# A nanobody against dTDP-4-dehydrorhamnose 3,5-epimerase

The target is a dTDP-4-dehydrorhamnose 3,5-epimerase from the Bacteroidota/Chlorobiota group, and the binder is a 115-residue nanobody. All structures and binding effects described here are computed, not measured.

Target sequence: MNIIRTKIDGVLILESQLFRDNRGFFAELLNQKELDANSIDFKILQVNHSLSTQMGTLRGLHFQIKPFQQKKIVCCPKGVLFDVAVDLRPQSPSFLQYLTFVMVGSENHIDSIGSLANIPNDYIIHFPNKVLIPDGFAHGFLTLTPNSEILYLLDNFYSKECERTIRYDDPNINIQWPNLGRNFILSEKDKNAPYFVNFDISELL

Starting nanobody: QVQLVESGGGLVQAGGSLRLSCAASGFTSDPLLMAWYRQAPGKEREWVAAIFVLEGVTKYADSVKGRFTISRDNAKNTVYLQMNSLKPEDTAVYYCYVKGNRPYWGQGTQVTVSA

Computed backbone of the complex, before any changes:
């Protein structure tokens, strides 16, 4: 497993091997021995999987506050998606900055999305490569293909009381989402989420 | 090019007051967030106060609530920190932070509060 540090402290790209033959592929998505050997403090407690059937589906921006803060390892097995990690740590030199990733599934190609292949991004992540997002970040994504999937490996449990959602178009975070020429598809909860100015900074890490 | 110029630091007795200024220039777009951080000797940098430019909303760390006031002059992109009822534990280098399209940090100004 190869570890690449991003320009935001604590956000890591985890590179893994994909073994292909005439039957398909095999990949170890996560190996605890390799995490430990690289001094990555992460133990899987929950695994989530989502499928978004339509292109232009937006989920986020999501995080959990203490004591149910979550580190996340995110992976895109199928489809192409625009993934965002927002630094919500008030003491961080990158507070309210974000990183963007174009995540590409094992059988997908970035040039199959036409002009969207040229959207600005910080990193391109090909399956089985993953992104580790520390505690104190909000996470969200926008699907660029139909039937896009995301897999979450989480080091803490879901807590309804501790979950928080920041509206995707928050003017202070100011995420530059790709223009798809259509309205995004969001849940009512995500669509009606508060802006960051309405959050108590003391609840953040 | 972007420049952040901090001023107003110095030595003051406990219970006293200081006013810090940070003049922000060279921005091609309006700032979104302006803030003050501080770093005491041997400690990590910590957030002190912030102002959300669009909304005019201010936020404070618990350790300074009621004693410190952040404000800004829209016309000059200058942010201020009024520090009242100063304590020795407020001794630190104070840094200006401005977020526009990306983050900018000032070089810092020393505040020393004597017992």
């Amino acid at each position: 497993m190869n570890i690449i540090r991003t320009k935001i402290d604590g956000v890591l790209i985890l590179e893994s091997q994909l073994f292909r033959d005439n039957r398909g592929f095999f990949a170890e998505l996560l190996n605890q021995k390799e995490l430990d050997a690289n001094s990555i403090d992460f133990k899987i407690l929950q695994v989530n999987h989502s499928l978004s059937t339509q292109m232009g589906t937006l989920r986020g921006l999501h995080f959990q506050i203490k004591p149910f803060q979550q580190k996340k390892i995110v992976c895109c097995p199928k489809g192409v998606l625009f993934d965002v990690a927002v630094d919500l740590r008030p003491q961080s030199p990158s507070f309210l900055q974000y990183l963007t990733f174009v995540m590409v599934g094992s059988e997908n190609h970035i040039d199959s999305i036409g002009s969207l292949a040229n959207i600005p991004n910080d990193y391109i992540i090909h399956f089985p490569n993953k992104v580790l997002i520390p505690d104190g970040f909000a996470h969200g994504f926008l699907t660029l293909t139909p039937n896009s999937e995301i897999l979450y490996l989480l080091d803490n449990f879901y807590s309804k009381e501790c979950e928080r959602t920041i509206r995707y178009d928050d003017p202070n975070i100011n995420i530059q989402w790709p223009n798809l020429g259509r309205n995004f598809i969001l849940s009512e909860k995500d669509k009606n989420a508060p802006y960051f100015v309405n959050f108590d900074i003391s609840e953040l890490l | 090019q972007v420049q952040l110029v901090e001023s107003g630091g110095g030595l003051v007795q406990a219970g006293g007051s200081l006013r810090l200024s940070c003049a922000a220039s060279g921005f091609t777009s309006d700032p979104l967030l302006m803030a003050w951080y501080r770093q005491a000797p041997g400690k990590e940098r910590e957030w002190v106060a912030a102002i959300f430019v669009l909304e005019g909303v201010t936020k404070y760390a618990d350790s300074v609530k009621g004693r410190f006031t952040i404000s800004r002059d829209n016309a000059k992109n200058t942010v201020y920190l009024q520090m009242n009822s100063l304590k020795p534990e407020d001794t630190a280098v104070y840094y200006c932070y401005v977020k526009g399209n990306r983050p900018y940090w000032g070089q810092g100004t020393q505040v020393t509060v004597s017992a």

Numbering is sequential along each chain and follows no antibody scheme. The nanobody spans three target segments. Framework residues Tyr37, Trp47 and Trp105, with Tyr97, Lys99 and Pro103 of CDR3, meet the target's Pro90–Gln97 stretch. In CDR2, Phe52, Leu54 and Glu55 reach the target's Pro171–Asn172 loop, while Phe52, Glu55, Val57 and Lys59 engage its Phe196–Ile201 segment.

Each candidate is built on and compared with the template, the best design so far.

## 1. Leu32 to Gln, Leu54 to Tyr, Pro103 to Asp

Predicted affinity decreases sharply. Gln32 in CDR1, like leucine, only grazes the target. Tyr54 loses the packing on target Pro171, and Asp103 sets a charge against target Gln97. Their effects cannot be separated.

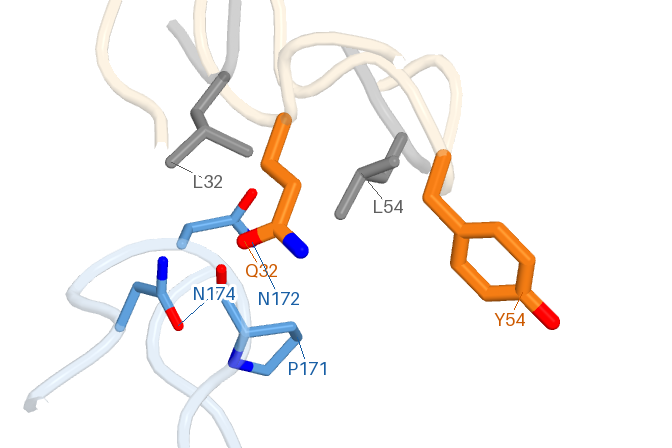
Leu32 to Gln and Leu54 to Tyr near Pro171, Asn172 and Asn174, with old side chains gray, new ones orange and target residues blue. Here and below, any dashes link polar atoms that lie close in one sampled model; the discussion ignores those that don't recur across predictions.

## 2. Leu33 to Lys

This candidate is predicted to bind far worse, with no reliable pose. Leu33 in CDR1 brushes target Phe95 and Leu96, hydrophobic neighbors that probably accommodate a charge poorly.

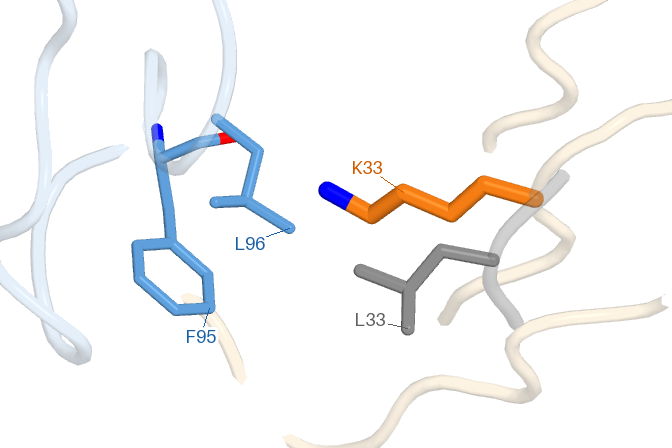
Leu33 to Lys, with target Phe95 and Leu96.

## 3. Pro103 to Glu

The candidate greatly underperforms in silico. Glu103 still lies against target Gln97, but binder Tyr97 loses its hydrogen bond to the target's Phe95 backbone, and Lys99 leaves target Leu96. A carboxylate here may unsettle CDR3.

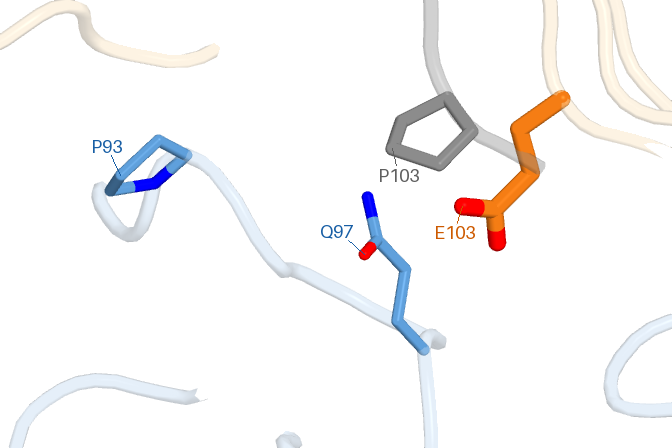
Pro103 to Glu, with target Pro93 and Gln97.

## 4. Lys59 to Trp, Lys99 to Tyr

Predicted affinity drops steeply, and the binder cannot be placed with confidence. Both lysines donate hydrogen bonds to the target backbone: Lys59 at Val197 and Phe199, Lys99 at Asn172. Bulky rings are unlikely to reproduce that geometry.

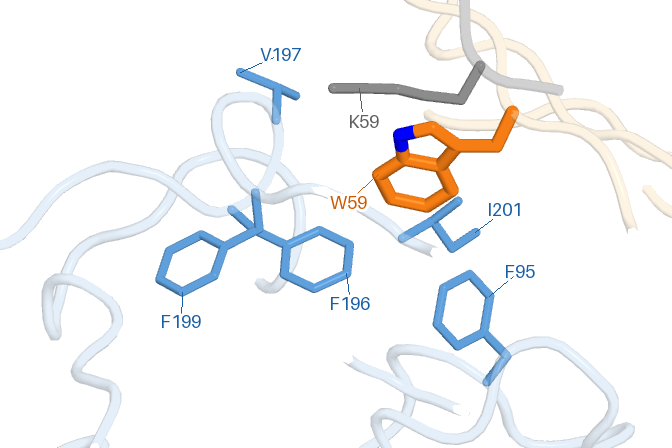
Lys59 to Trp, with target Phe95, Phe196, Val197, Phe199 and Ile201.

## 5. Lys99 to Leu

Binding is predicted to be much worse, and the pose is uncertain. Lys99 packs against target Leu96 while bonding to the Asn172 backbone. Leucine offers hydrocarbon but no side-chain donor, which suggests that the amine matters.

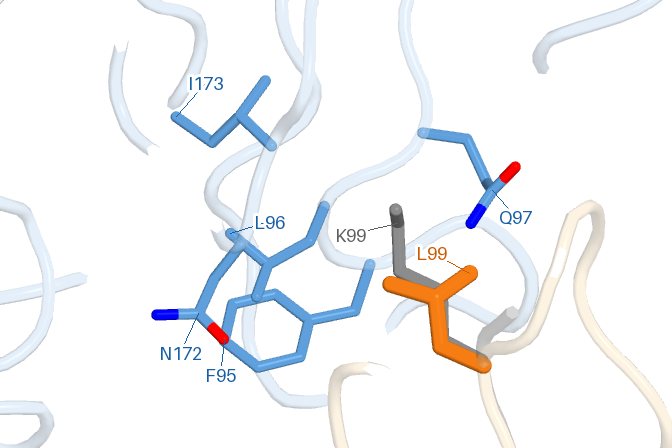
Lys99 to Leu, laid onto the template's pose, with target Phe95, Leu96, Gln97, Asn172 and Ile173.

## 6. Tyr97 to Leu, Pro103 to Glu

The pair underperforms heavily in silico, yielding no dependable pose. Leucine lacks the hydroxyl for bonding to the target's Phe95 backbone. However, Glu103 is damaging alone, so the cost of losing Tyr97 is unknown.

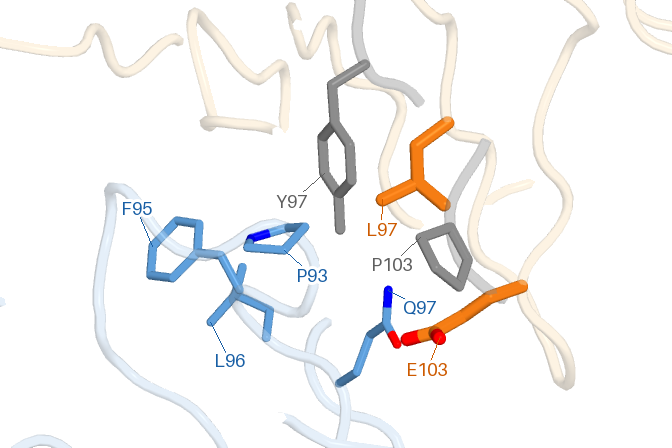
Pro103 to Glu and Tyr97 to Leu, with target Pro93, Phe95, Leu96 and Gln97.

## 7. Asp30 to Glu, Leu33 to Ile

Predicted affinity increases, and this candidate becomes the template. Position 30 in CDR1 makes no lasting contact either way. Ile33 exchanges leucine's glancing contacts for packing on target Asn172, and binder Leu32 joins it there. Branching nearer the backbone may fit better, although neither substitution is tested alone.

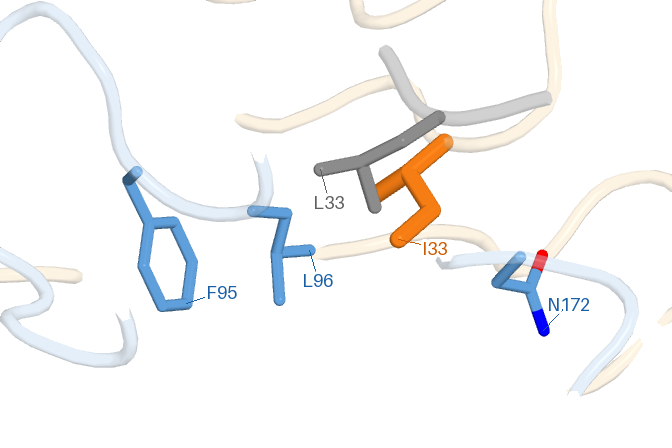
Leu33 to Ile, with target Phe95, Leu96 and Asn172.

## 8. Leu54 to Ala, Glu55 to Asn, Asn101 to Lys

The candidate is predicted to bind far worse and has no trustworthy pose. Shortening both CDR2 side chains plausibly weakens Leu54's packing on target Pro171 and Glu55's hydrogen bond to Asn172. Asn101, in CDR3, has no stable contact to lose.

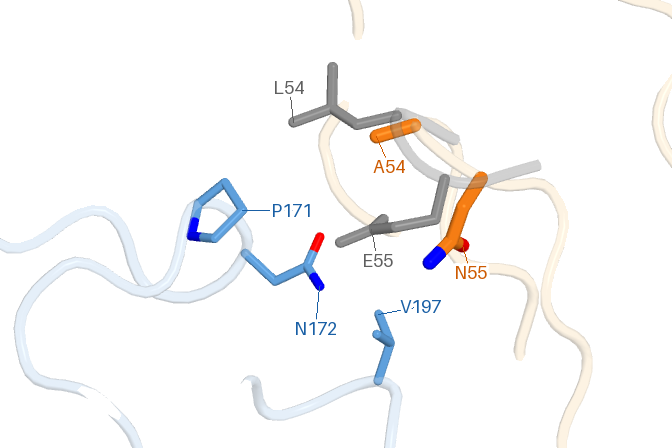
Glu55 to Asn and Leu54 to Ala, with target Pro171, Asn172 and Val197.

## 9. Leu32 to Lys, Glu55 to Asp

Predicted affinity falls greatly, and the placement is unresolved. Lysine brings a charge where Leu32 rests on target Asn172. Aspartate keeps Glu55's charge but may be too short to reach Asn172 and Val197. Either could be responsible.

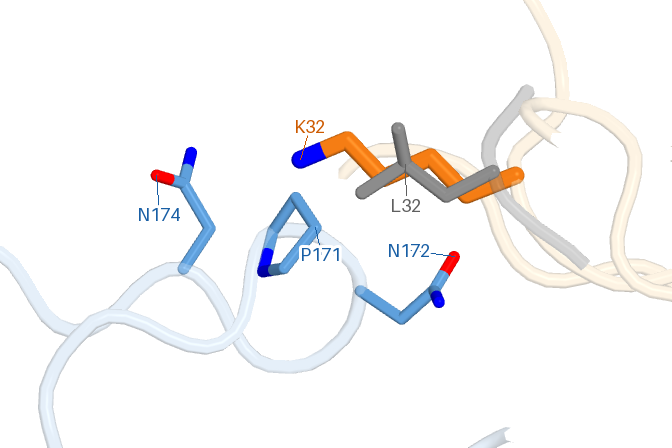
Leu32 to Lys, with target Pro171, Asn172 and Asn174.

## 10. Pro103 to Leu

This candidate outperforms the template in silico and replaces it. Both side chains pack against target Ser94 and Gln97, so no new partner explains the gain. Leucine may cover that surface more fully or free the CDR3 backbone, without glutamate's charge.

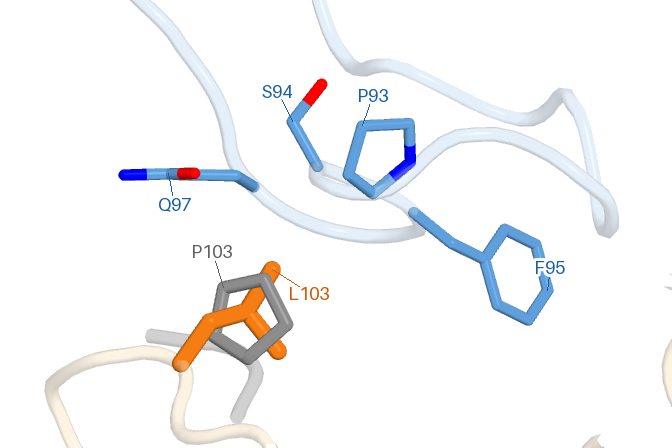
Pro103 to Leu, with target Pro93, Ser94, Phe95 and Gln97.

## 11. Ile33 to Ala, Glu55 to Gln, Asn101 to Phe

Predicted affinity decreases. Gln55 preserves the hydrogen bond to target Asn172 and the packing on Val197, while Phe101 merely skims target Gln176. Ala33 no longer reaches Asn172, a plausible but unisolated cause.

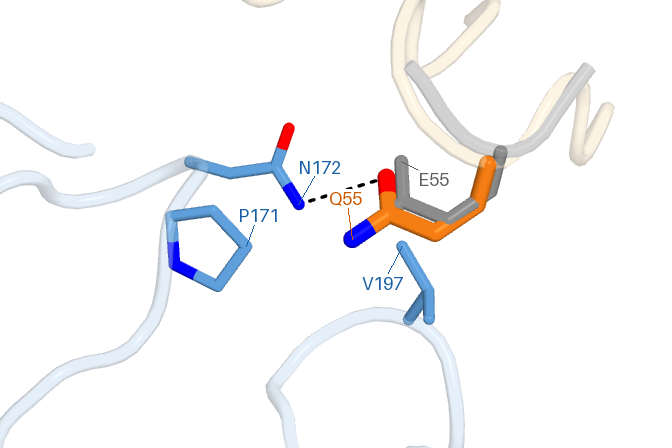
Glu55 to Gln, with target Pro171, Asn172 and Val197.

## 12. Phe52 to His

The candidate is predicted to bind much worse. Phe52 bridges target Asn172, Phe196 and Val197, whereas His52 holds no persistent contact and the binder shifts. The smaller, more polar ring seems unable to anchor this largely hydrophobic patch.

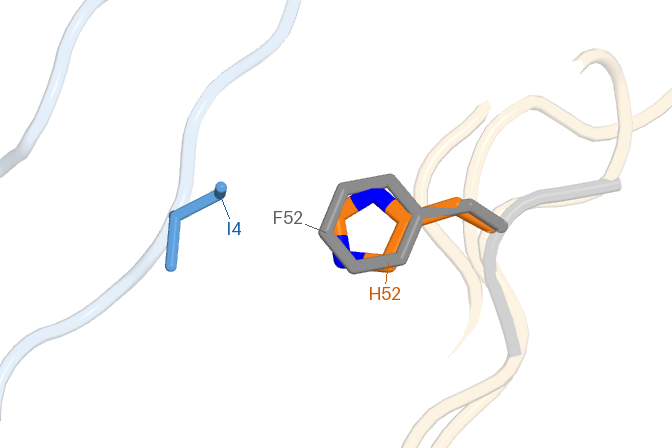
Phe52 to His, with the template laid onto the new pose and target Ile4 drawn.

## 13. Phe52 to Trp, Gly100 to His

Predicted affinity is essentially unchanged, and the template stays. Trp52 retains all of phenylalanine's partners, suggesting room for a larger hydrophobic ring. Position 100 in CDR3 stays clear of the target.

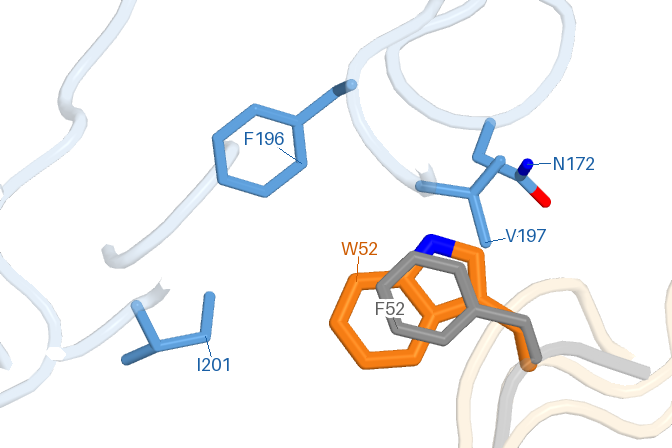
Phe52 to Trp, with target Asn172, Phe196, Val197 and Ile201.

## 14. Lys59 to Ile

This substitution underperforms by a wide margin in silico. Ile59 keeps the packing on target Ile201 but forfeits the hydrogen bonds to the Val197 and Phe199 backbone. Hydrophobic contact alone appears insufficient.

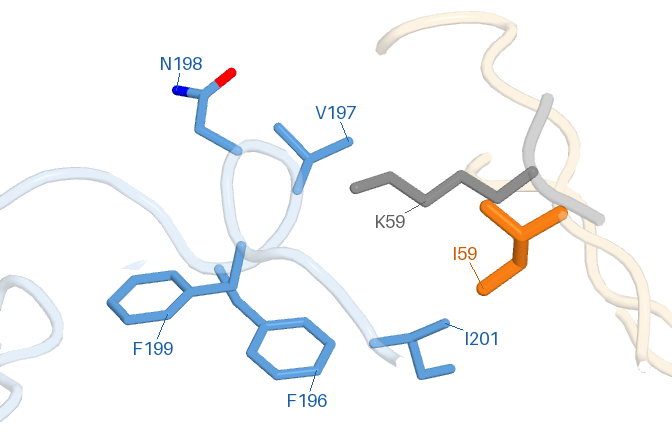
Lys59 to Ile, with target Phe196, Val197, Asn198, Phe199 and Ile201.

## 15. Leu32 to Asn, Ile33 to Val, Lys59 to Gln

The candidate is predicted to bind better and becomes the template. Asn32 touches the target only lightly, while Val33 maintains the packing on Asn172. Gln59 hydrogen-bonds to the target backbone at Phe199 and Ile201, and binder Phe52 gains contact with Ile201. A neutral amide can evidently stand in for lysine, though the credit belongs to the combination.

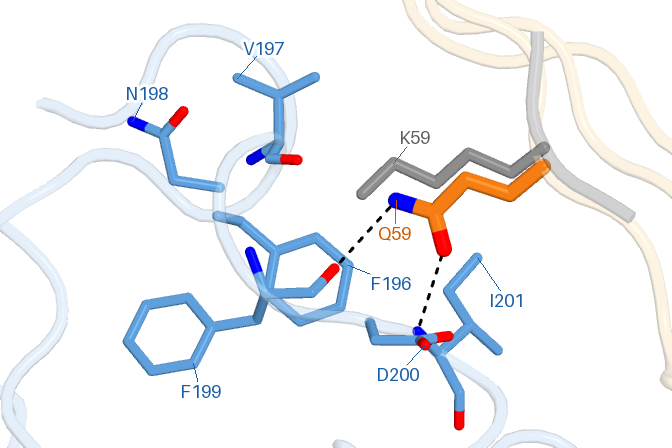
Lys59 to Gln, with target residues Phe196 through Ile201.

## 16. Val33 to Leu, Leu54 to Arg, Gln59 to Leu

Predicted affinity decreases markedly. Leu33 leaves target Asn172, and Arg54 scarcely meets Pro171. Leu59, like isoleucine before it, rests on target Ile201 without backbone hydrogen bonds. All three may contribute.

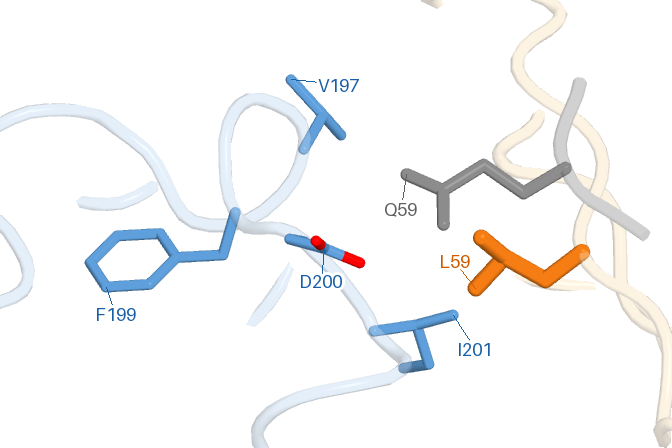
Gln59 to Leu, with target Val197, Phe199, Asp200 and Ile201.

## 17. Leu54 to Trp, Glu55 to Pro, Leu103 to Tyr

The candidate strongly underperforms in silico. Trp54 adds packing on target Tyr195 and a backbone hydrogen bond to Asn172, while Tyr103 keeps leucine's partners. Pro55, however, loses the side-chain bond to Asn172 and may constrain CDR2. The added contacts evidently do not compensate.

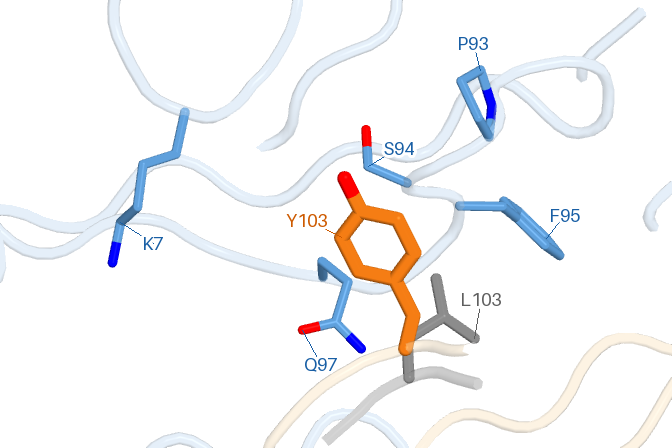
Leu103 to Tyr, with target Lys7, Pro93, Ser94, Phe95 and Gln97.

## The resulting design

Candidate 15 is the best overall and is predicted to bind far better than the starting nanobody. It carries Glu30, Asn32, Val33, Gln59 and Leu103.

Final nanobody: QVQLVESGGGLVQAGGSLRLSCAASGFTSEPNVMAWYRQAPGKEREWVAAIFVLEGVTQYADSVKGRFTISRDNAKNTVYLQMNSLKPEDTAVYYCYVKGNRLYWGQGTQVTVSA

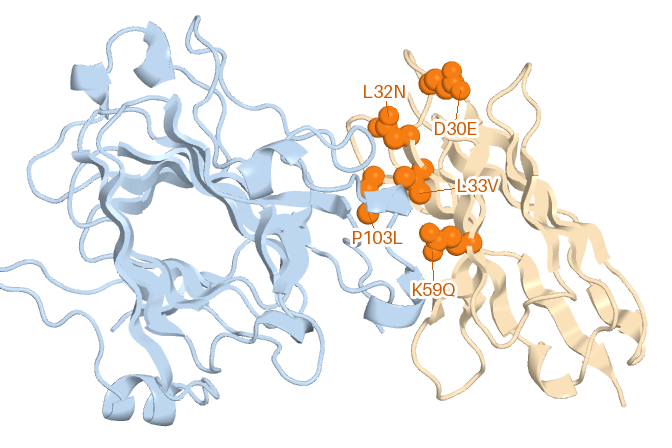
The final complex, with the target pale blue, the binder pale orange and the substituted side chains as orange spheres.

## What the target asks of a binder

The predictions favor a large hydrophobic ring at binder position 52, phenylalanine or tryptophan, against target Asn172, Phe196 and Val197. They also favor flexible donors to the target backbone: glutamine or lysine at 59, near Phe199, and lysine at 99, near Asn172.

Around these anchors, the better designs have valine or isoleucine at 33 against target Asn172, and leucine at 103 against Ser94 and Gln97. They retain Leu54 on target Pro171, Glu55 bonded to Asn172 and Val57 on Val197. Binder Tyr37, Trp47, Tyr97 and Trp105 hold the target's Pro90–Phe95 loop, although none is tested alone.

The clearest choices to avoid are lysine at 33, histidine at 52, aliphatic side chains at 59 or 99, and acids at 103. Replacements at 54 and 55 also fare poorly in the predictions, but always alongside other substitutions.